# Tuning a minibinder against a T5 Orf172 domain protein

The target is a bacteriophage T5 Orf172 DNA-binding domain-containing protein from Enterobacterales: MLEAITPIYEGKAELINKQIAPIVDKFERGYLYVLRLTNGYTKIGISADPTLRLKSLKRGLRSTGVEFDKLWLSVSHINYKENEKEALSFLAEKKKDGEFFKVSFKEALSVVKDLSVKTSFSLEEVEEKEAQRAKFNNWLNDIHGLPRQQKN

The starting binder has 69 residues: MNKEIERYFPIYLQPFLDLVELLKSDDPEDKEEFKEGLGRLIERFMNNGVDKKEAIEFLRKKFAEALKQ

Folding the sequences together gives this model.
Amino acid sequence: MLEAITPIYEGKAELINKQIAPIVDKFERGYLYVLRLTNGYTKIGISADPTLRLKSLKRGLRSTGVEFDKLWLSVSHINYKENEKEALSFLAEKKKDGEFFKVSFKEALSVVKDLSVKTSFSLEEVEEKEAQRAKFNNWLNDIHGLPRQQKN
Amino acid sequence: MNKEIERYFPIYLQPFLDLVELLKSDDPEDKEEFKEGLGRLIERFMNNGVDKKEAIEFLRKKFAEALKQ
């Protein structure tokens, strides 16, 4: 099921050094972010671990004198890679320098706020993952002489 | 077991590469961030059924490979 994208953080990017505790679970989730720099450029990006990603980006800017200004960080969701691709397609004609666009923070937010997120797996996806885990657990039980797992 | 970790490593490649950058740093803050981020990455493998010691050994090899380049 698709839902409207919402942020878990929006504000001054210097707060990025505080813990952004990513959801760490067995499903493949990540975050979409919008990062405004003090030089007027904005990046839309993704990461499964935004604390690490933003630390790496900040380190890459140390010699430039450019700092982070504002950050918008999405809820954790499954389709974050697809959402990045869609968001960047809306900015394809804008001036850019590498991965940074010369667009306002407000304009970048208007692009991402129309996106949708998948935050749960379908019944079919859950059944497939459960079957894969049961197959793995039965293999483990077989080599240790334990009873097979029954699915009801 | 090795098939499971190989299945999940590509999914978390970007966090791994970000950790490689921290590993190359002499900054004490970056060393602390490395330890925390490595812990989260190991936990992701464990949540997907990978033994902790196996995940650590796999990542150790991957870090060694990354540092050669």

The site spans a target helix carrying L52, R53, K55, S56 and R59, the adjoining A48 and D49, and a loop from P22 to E28. The binder meets it mainly with its second and third helices. All structures and effects here come from a prediction model, and none has been checked by experiment.

Each mutant is made from the best binder so far, the working design, and compared with it. Replacements always refer to the binder.

## R7Q/D18Q

Q: What happens when two charged residues become glutamine?

A: R7Q/D18Q scores far below the starting design. Binder R7 sits near a like charge, target K129, while D18 on the second helix forms a salt bridge with target R53 and lies against L52 and S56. The mutant cannot be placed reliably. Losing the bridge is a plausible cause, though the replacements are not separated.

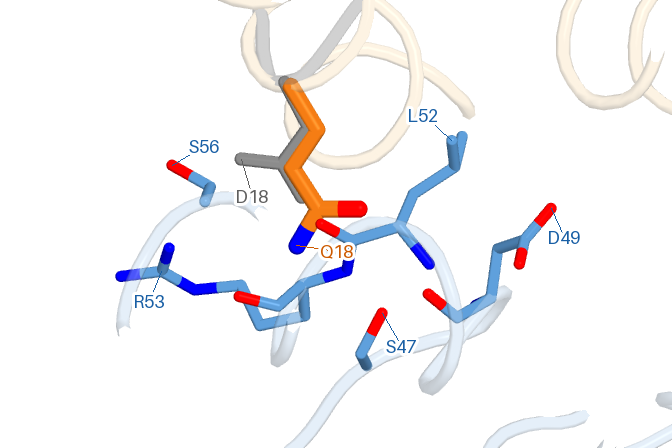
D18Q beside target L52, R53 and S56, with the old side chain gray, the new one orange and target residues blue. These views use one predicted model apiece and draw its polar contacts as dashes; the discussion ignores those that don't recur across predictions.

## R44K/N48K/I56V

Q: How do two lysines on the third helix and a valine on the fourth fare?

A: The predicted effect of R44K/N48K/I56V is strongly negative. Binder R44 normally pairs with target D49 and hydrogen-bonds to the backbone of target A48. Binder N48 only grazes the target, and I56 makes no lasting contact. With no trustworthy model of the complex, the blame cannot be assigned.

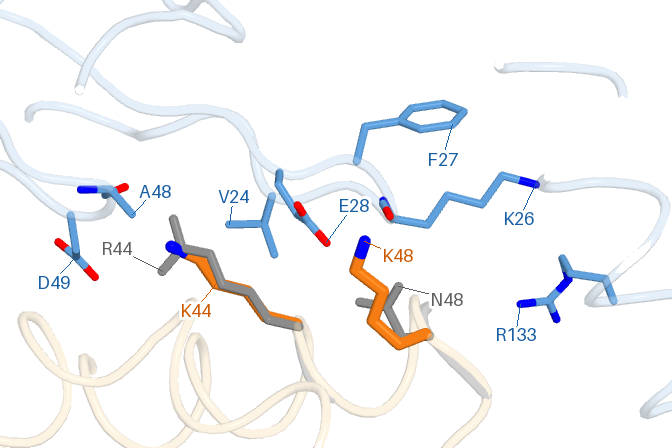
R44K and N48K near target V24, K26, E28, A48 and D49.

## K3E/E33D/R44K

Q: What if R44K comes with a charge reversal and a shorter acid?

A: K3E/E33D/R44K scores level with the starting design, which stays. Binder K44 keeps the hydrogen bond to target A48 but loses V24 and D49. Meanwhile, binder D33 adds a salt bridge to target K55, E3 reaches target L140, and E4 pairs with target R133. Gains and losses may cancel.

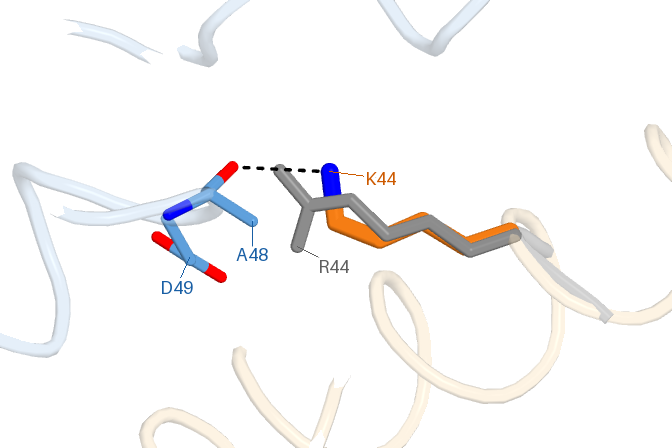
R44K beside target A48 and D49.

## I11V/D30E/E33K

Q: What comes of trimming position 11, lengthening 30 and reversing the charge at 33?

A: I11V/D30E/E33K is a much poorer predicted binder, with no dependable placement. Originally, binder I11 rests on target E28, D30 pairs with target R62, and E33 lies against target K55. A lysine facing K55 could be repelled, but all three contacts are disturbed together.

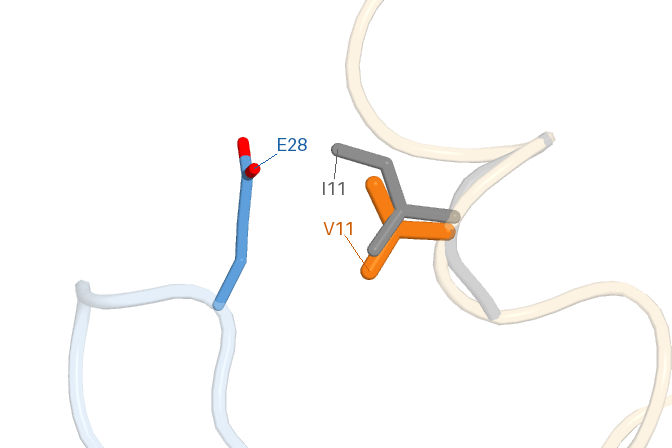
I11V beside target E28.

## N48K

Q: What does the lysine at 48 do alone?

A: N48K is inferior by the score. The asparagine, on the third helix, merely brushes target D25 and K26, and the lysine version has no well-defined position on the target. Such light contacts do not explain the drop.

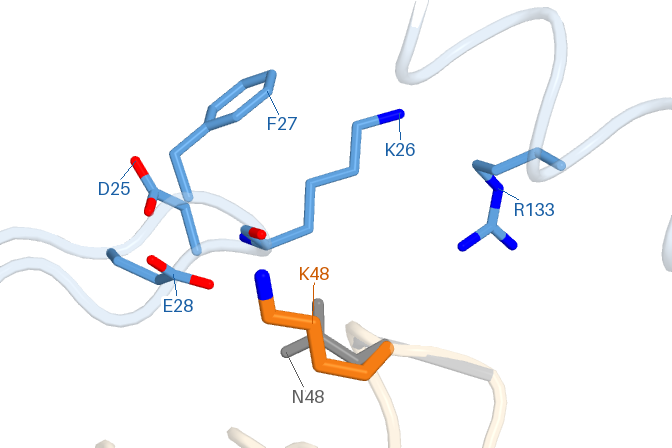
N48K near target D25, K26, E28 and R133.

## K3E/P15I

Q: How does K3E fare alongside isoleucine in place of a second-helix proline?

A: K3E/P15I scores above the starting design and becomes the working design. Position 3 has no stable target contact before or after, and binder I15 lies against target D49 as the proline did. The binder shifts, bringing its K24 and S25 to target R59 and its E29 to target K55, while its Y12 leaves target A48. Removing a proline may make the helix more regular, although neither replacement is tested alone.

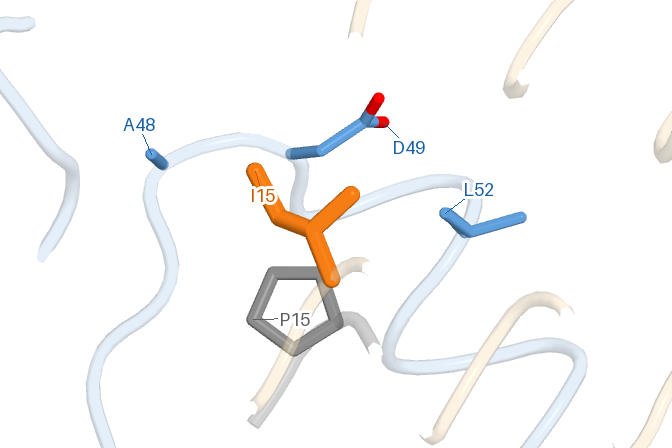
P15I beside target A48, D49 and L52.

## D18S

Q: What happens with a small polar residue at 18?

A: The predicted effect of D18S is large and negative, and the docking becomes uncertain. In the working design, binder D18 bridges to target R53 and hydrogen-bonds to S56. Serine has a hydroxyl but no charge and less reach, so it probably cannot serve both partners.

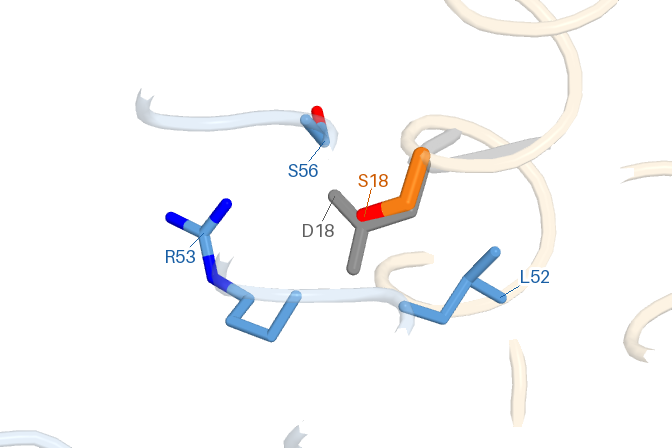
D18S beside target L52, R53 and S56.

## I15V/R44Q

Q: What about a smaller residue at 15 and a neutral one at 44?

A: I15V/R44Q falls far below the working design in score, without a reliable complex. Binder I15 covers target D49, and R44 lies across target V24 and A48, bonding to the latter's backbone. Both replacements shorten side chains on the same patch, and either could be responsible.

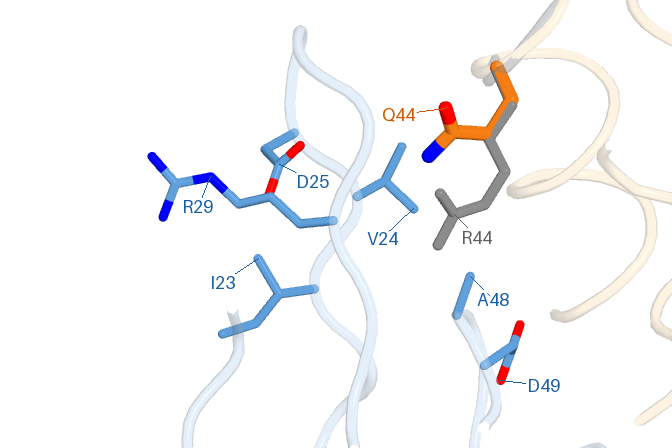
R44Q near target V24, A48 and D49.

## D18E

Q: What if position 18 keeps its charge but grows longer?

A: D18E is a far poorer predicted binder, and the model cannot settle on a placement. Glutamate could in principle pair with target R53, but its extra carbon presumably spoils the fit that aspartate achieves among target L52, R53 and S56.

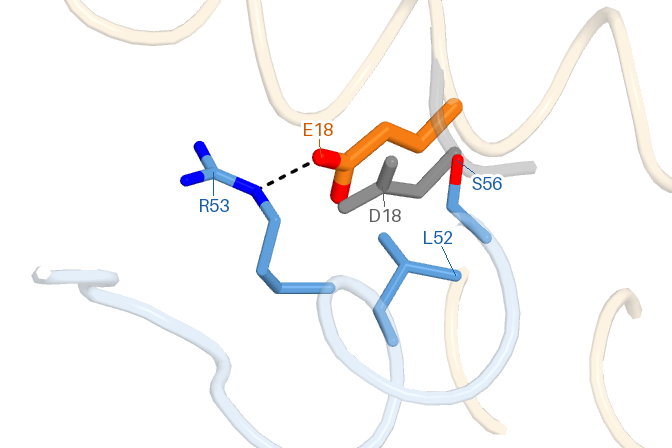
D18E beside target L52, R53 and S56.

## D18E/K24E/N48V

Q: How does that glutamate behave with two further replacements?

A: By the score, D18E/K24E/N48V is greatly inferior, again with uncertain docking. Binder K24 normally makes a backbone hydrogen bond with target R59, and N48 grazes target R133. Since D18E alone causes a large drop, little can be learned about its companions.

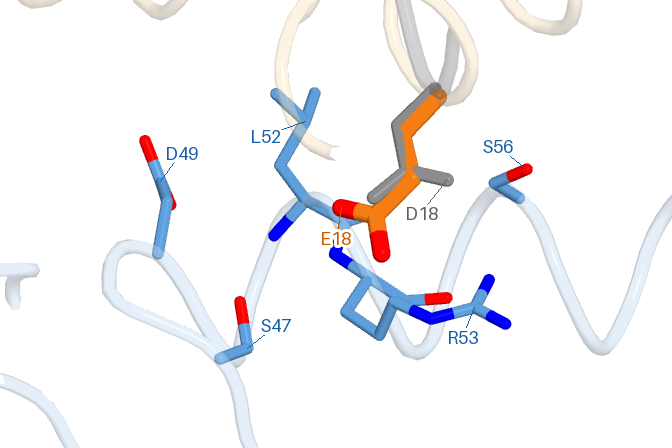
D18E among target D49, L52, R53 and S56.

## G49S

Q: What does a side chain do in the loop after the third helix?

A: G49S scores below the working design. Binder G49 skims target R133, F136 and N137, whereas serine keeps no regular contact. The binder moves: its R7 reaches target K81 and E82, but I15 leaves target D49, and E21 and S25 lose contacts with target R59. Glycine may permit a turn that serine strains.

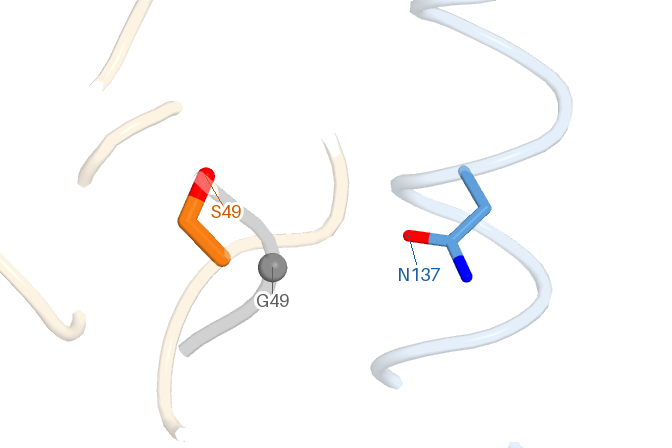
G49S near target N137.

## D18N

Q: What if position 18 keeps its size but loses its charge?

A: D18N has a strongly negative predicted effect and gives no credible complex. Asparagine could still hydrogen-bond to target S56 but cannot form the salt bridge with R53. Taken with serine and glutamate, this suggests that both charge and length matter.

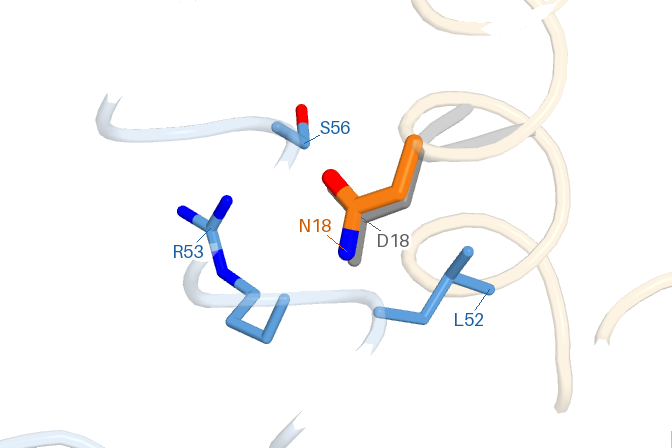
D18N beside target L52, R53 and S56.

## M1E/R44Y

Q: How do an acidic first residue and an aromatic ring at 44 fare?

A: M1E/R44Y scores far below the working design. Position 1 stays clear of the target. Binder Y44 rests on target P22, giving up the arginine's contacts with V24 and A48. The binder shifts, and although its E33 gains a bridge to target K55, its E21, K24 and S25 lose contacts with target R59. The tyrosine is the likelier cause, though it is not isolated.

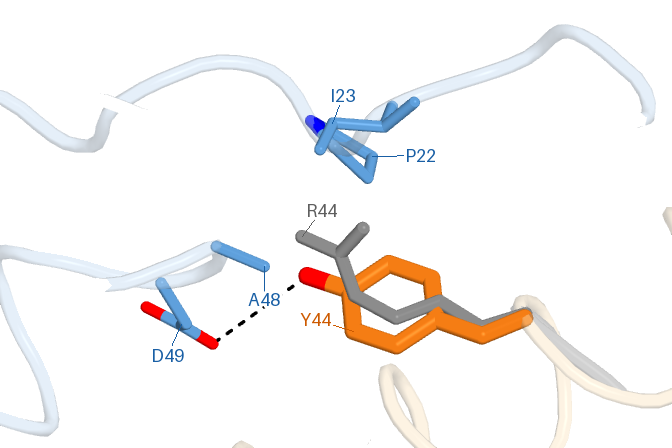
R44Y near target P22, A48 and D49.

## N48K

Q: What does this lysine do on the K3E/P15I background?

A: Here N48K is a better predicted binder, and it is carried forward. Where the asparagine grazed target R133, binder K48 forms a salt bridge with target E28, and binder Y12 gains a hydrogen bond to the same glutamate. This replacement lowered the starting design's score, so the shift that came with K3E/P15I may be what lets the lysine pair up.

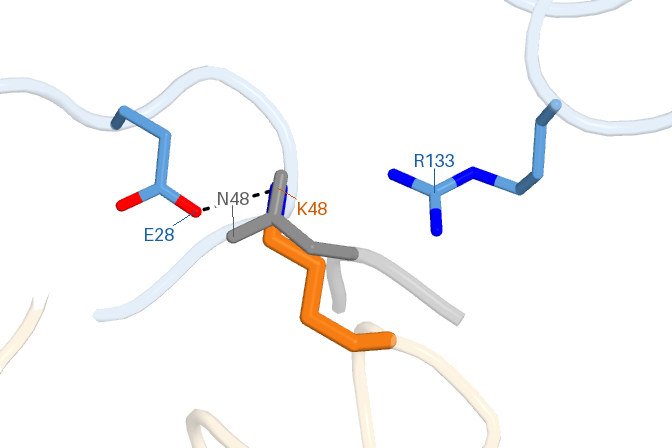
N48K near target E28 and R133.

## N47A

Q: What happens when the neighboring asparagine becomes alanine?

A: N47A leaves the score essentially unchanged and is not kept. Binder N47 makes a backbone hydrogen bond with target R133, while A47 instead lies against target D25 and K26. Binder I11 gains contact with target E28 as Y12 loses it, apparently an even trade.

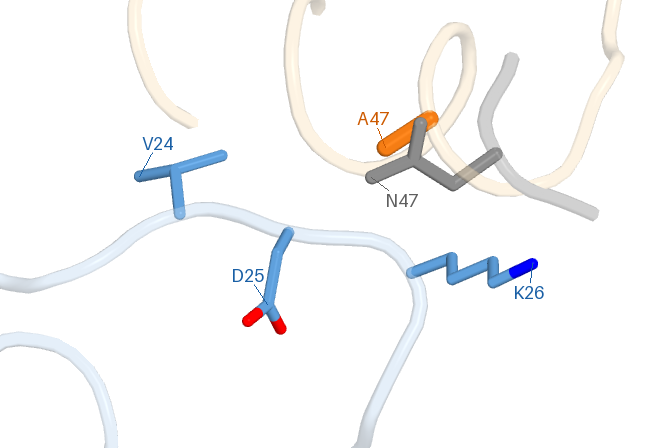
N47A beside target V24, D25 and K26.

## F9H/E21V/E33D

Q: What comes of histidine at 9, valine at 21 and a shorter acid at 33?

A: F9H/E21V/E33D is superior by the score and becomes the working design. Binder H9, in a loop, lightly touches target E28, Y80 and K81, where phenylalanine had no regular contact. Binder V21 still lies against target S56 and R59 but gives up the glutamate's bridges to R59 and R62. Binder D33 trades target T51 for a salt bridge with K55.

As the binder shifts, its D27 pairs with target R59 and its Q14 bonds to the backbone of target I46. These contacts may outweigh the losses, but no single replacement can take the credit.

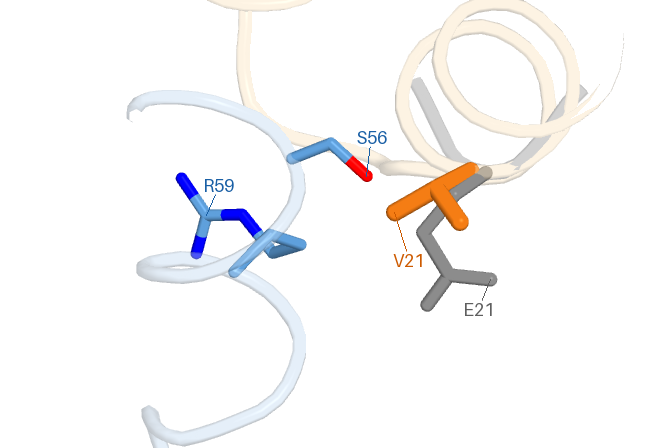
E21V beside target S56 and R59.

## What this target wants from a binder

The best design overall is: MNEEIERYHPIYLQIFLDLVVLLKSDDPEDKEDFKEGLGRLIERFMNKGVDKKEAIEFLRKKFAEALKQ

It carries K3E/F9H/P15I/E21V/E33D/N48K, scores far above the start and has a confidently modelled interface.

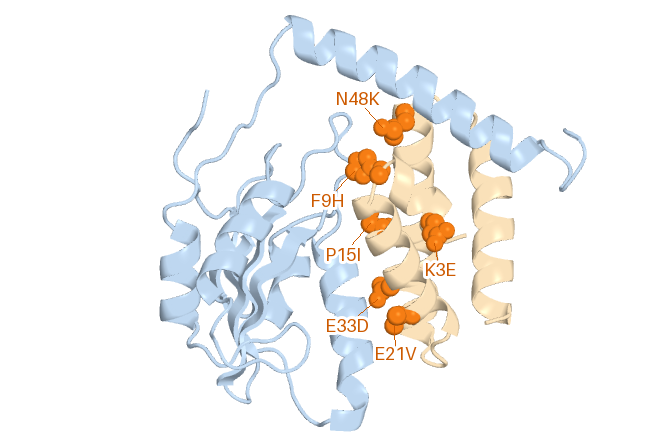
The final complex, with the target pale blue, the binder pale orange and side chains that differ from the start as orange spheres.

Most clearly, the predictions favor aspartate at binder position 18, facing target R53 and S56. They also favor acids at 27, 30 and 33 opposite target R59 and K55, and nonpolar residues at 15, 19, 21 and 22 along target D49 to R59, although these are not tested singly.

On the third helix, the favored side chains are long and basic: R40 for target D49, R44 for target V24 and A48, and K48 for target E28, provided the binder sits where that pair can form. In the final model, binder F45, V50 and F58 also form a hydrophobic patch against target F136, L140 and I143.

The predictions argue against serine, asparagine or glutamate at binder position 18 and against serine in place of G49. Glutamine or tyrosine at 44 and lysine at 33 also look risky, though each appears only alongside other replacements.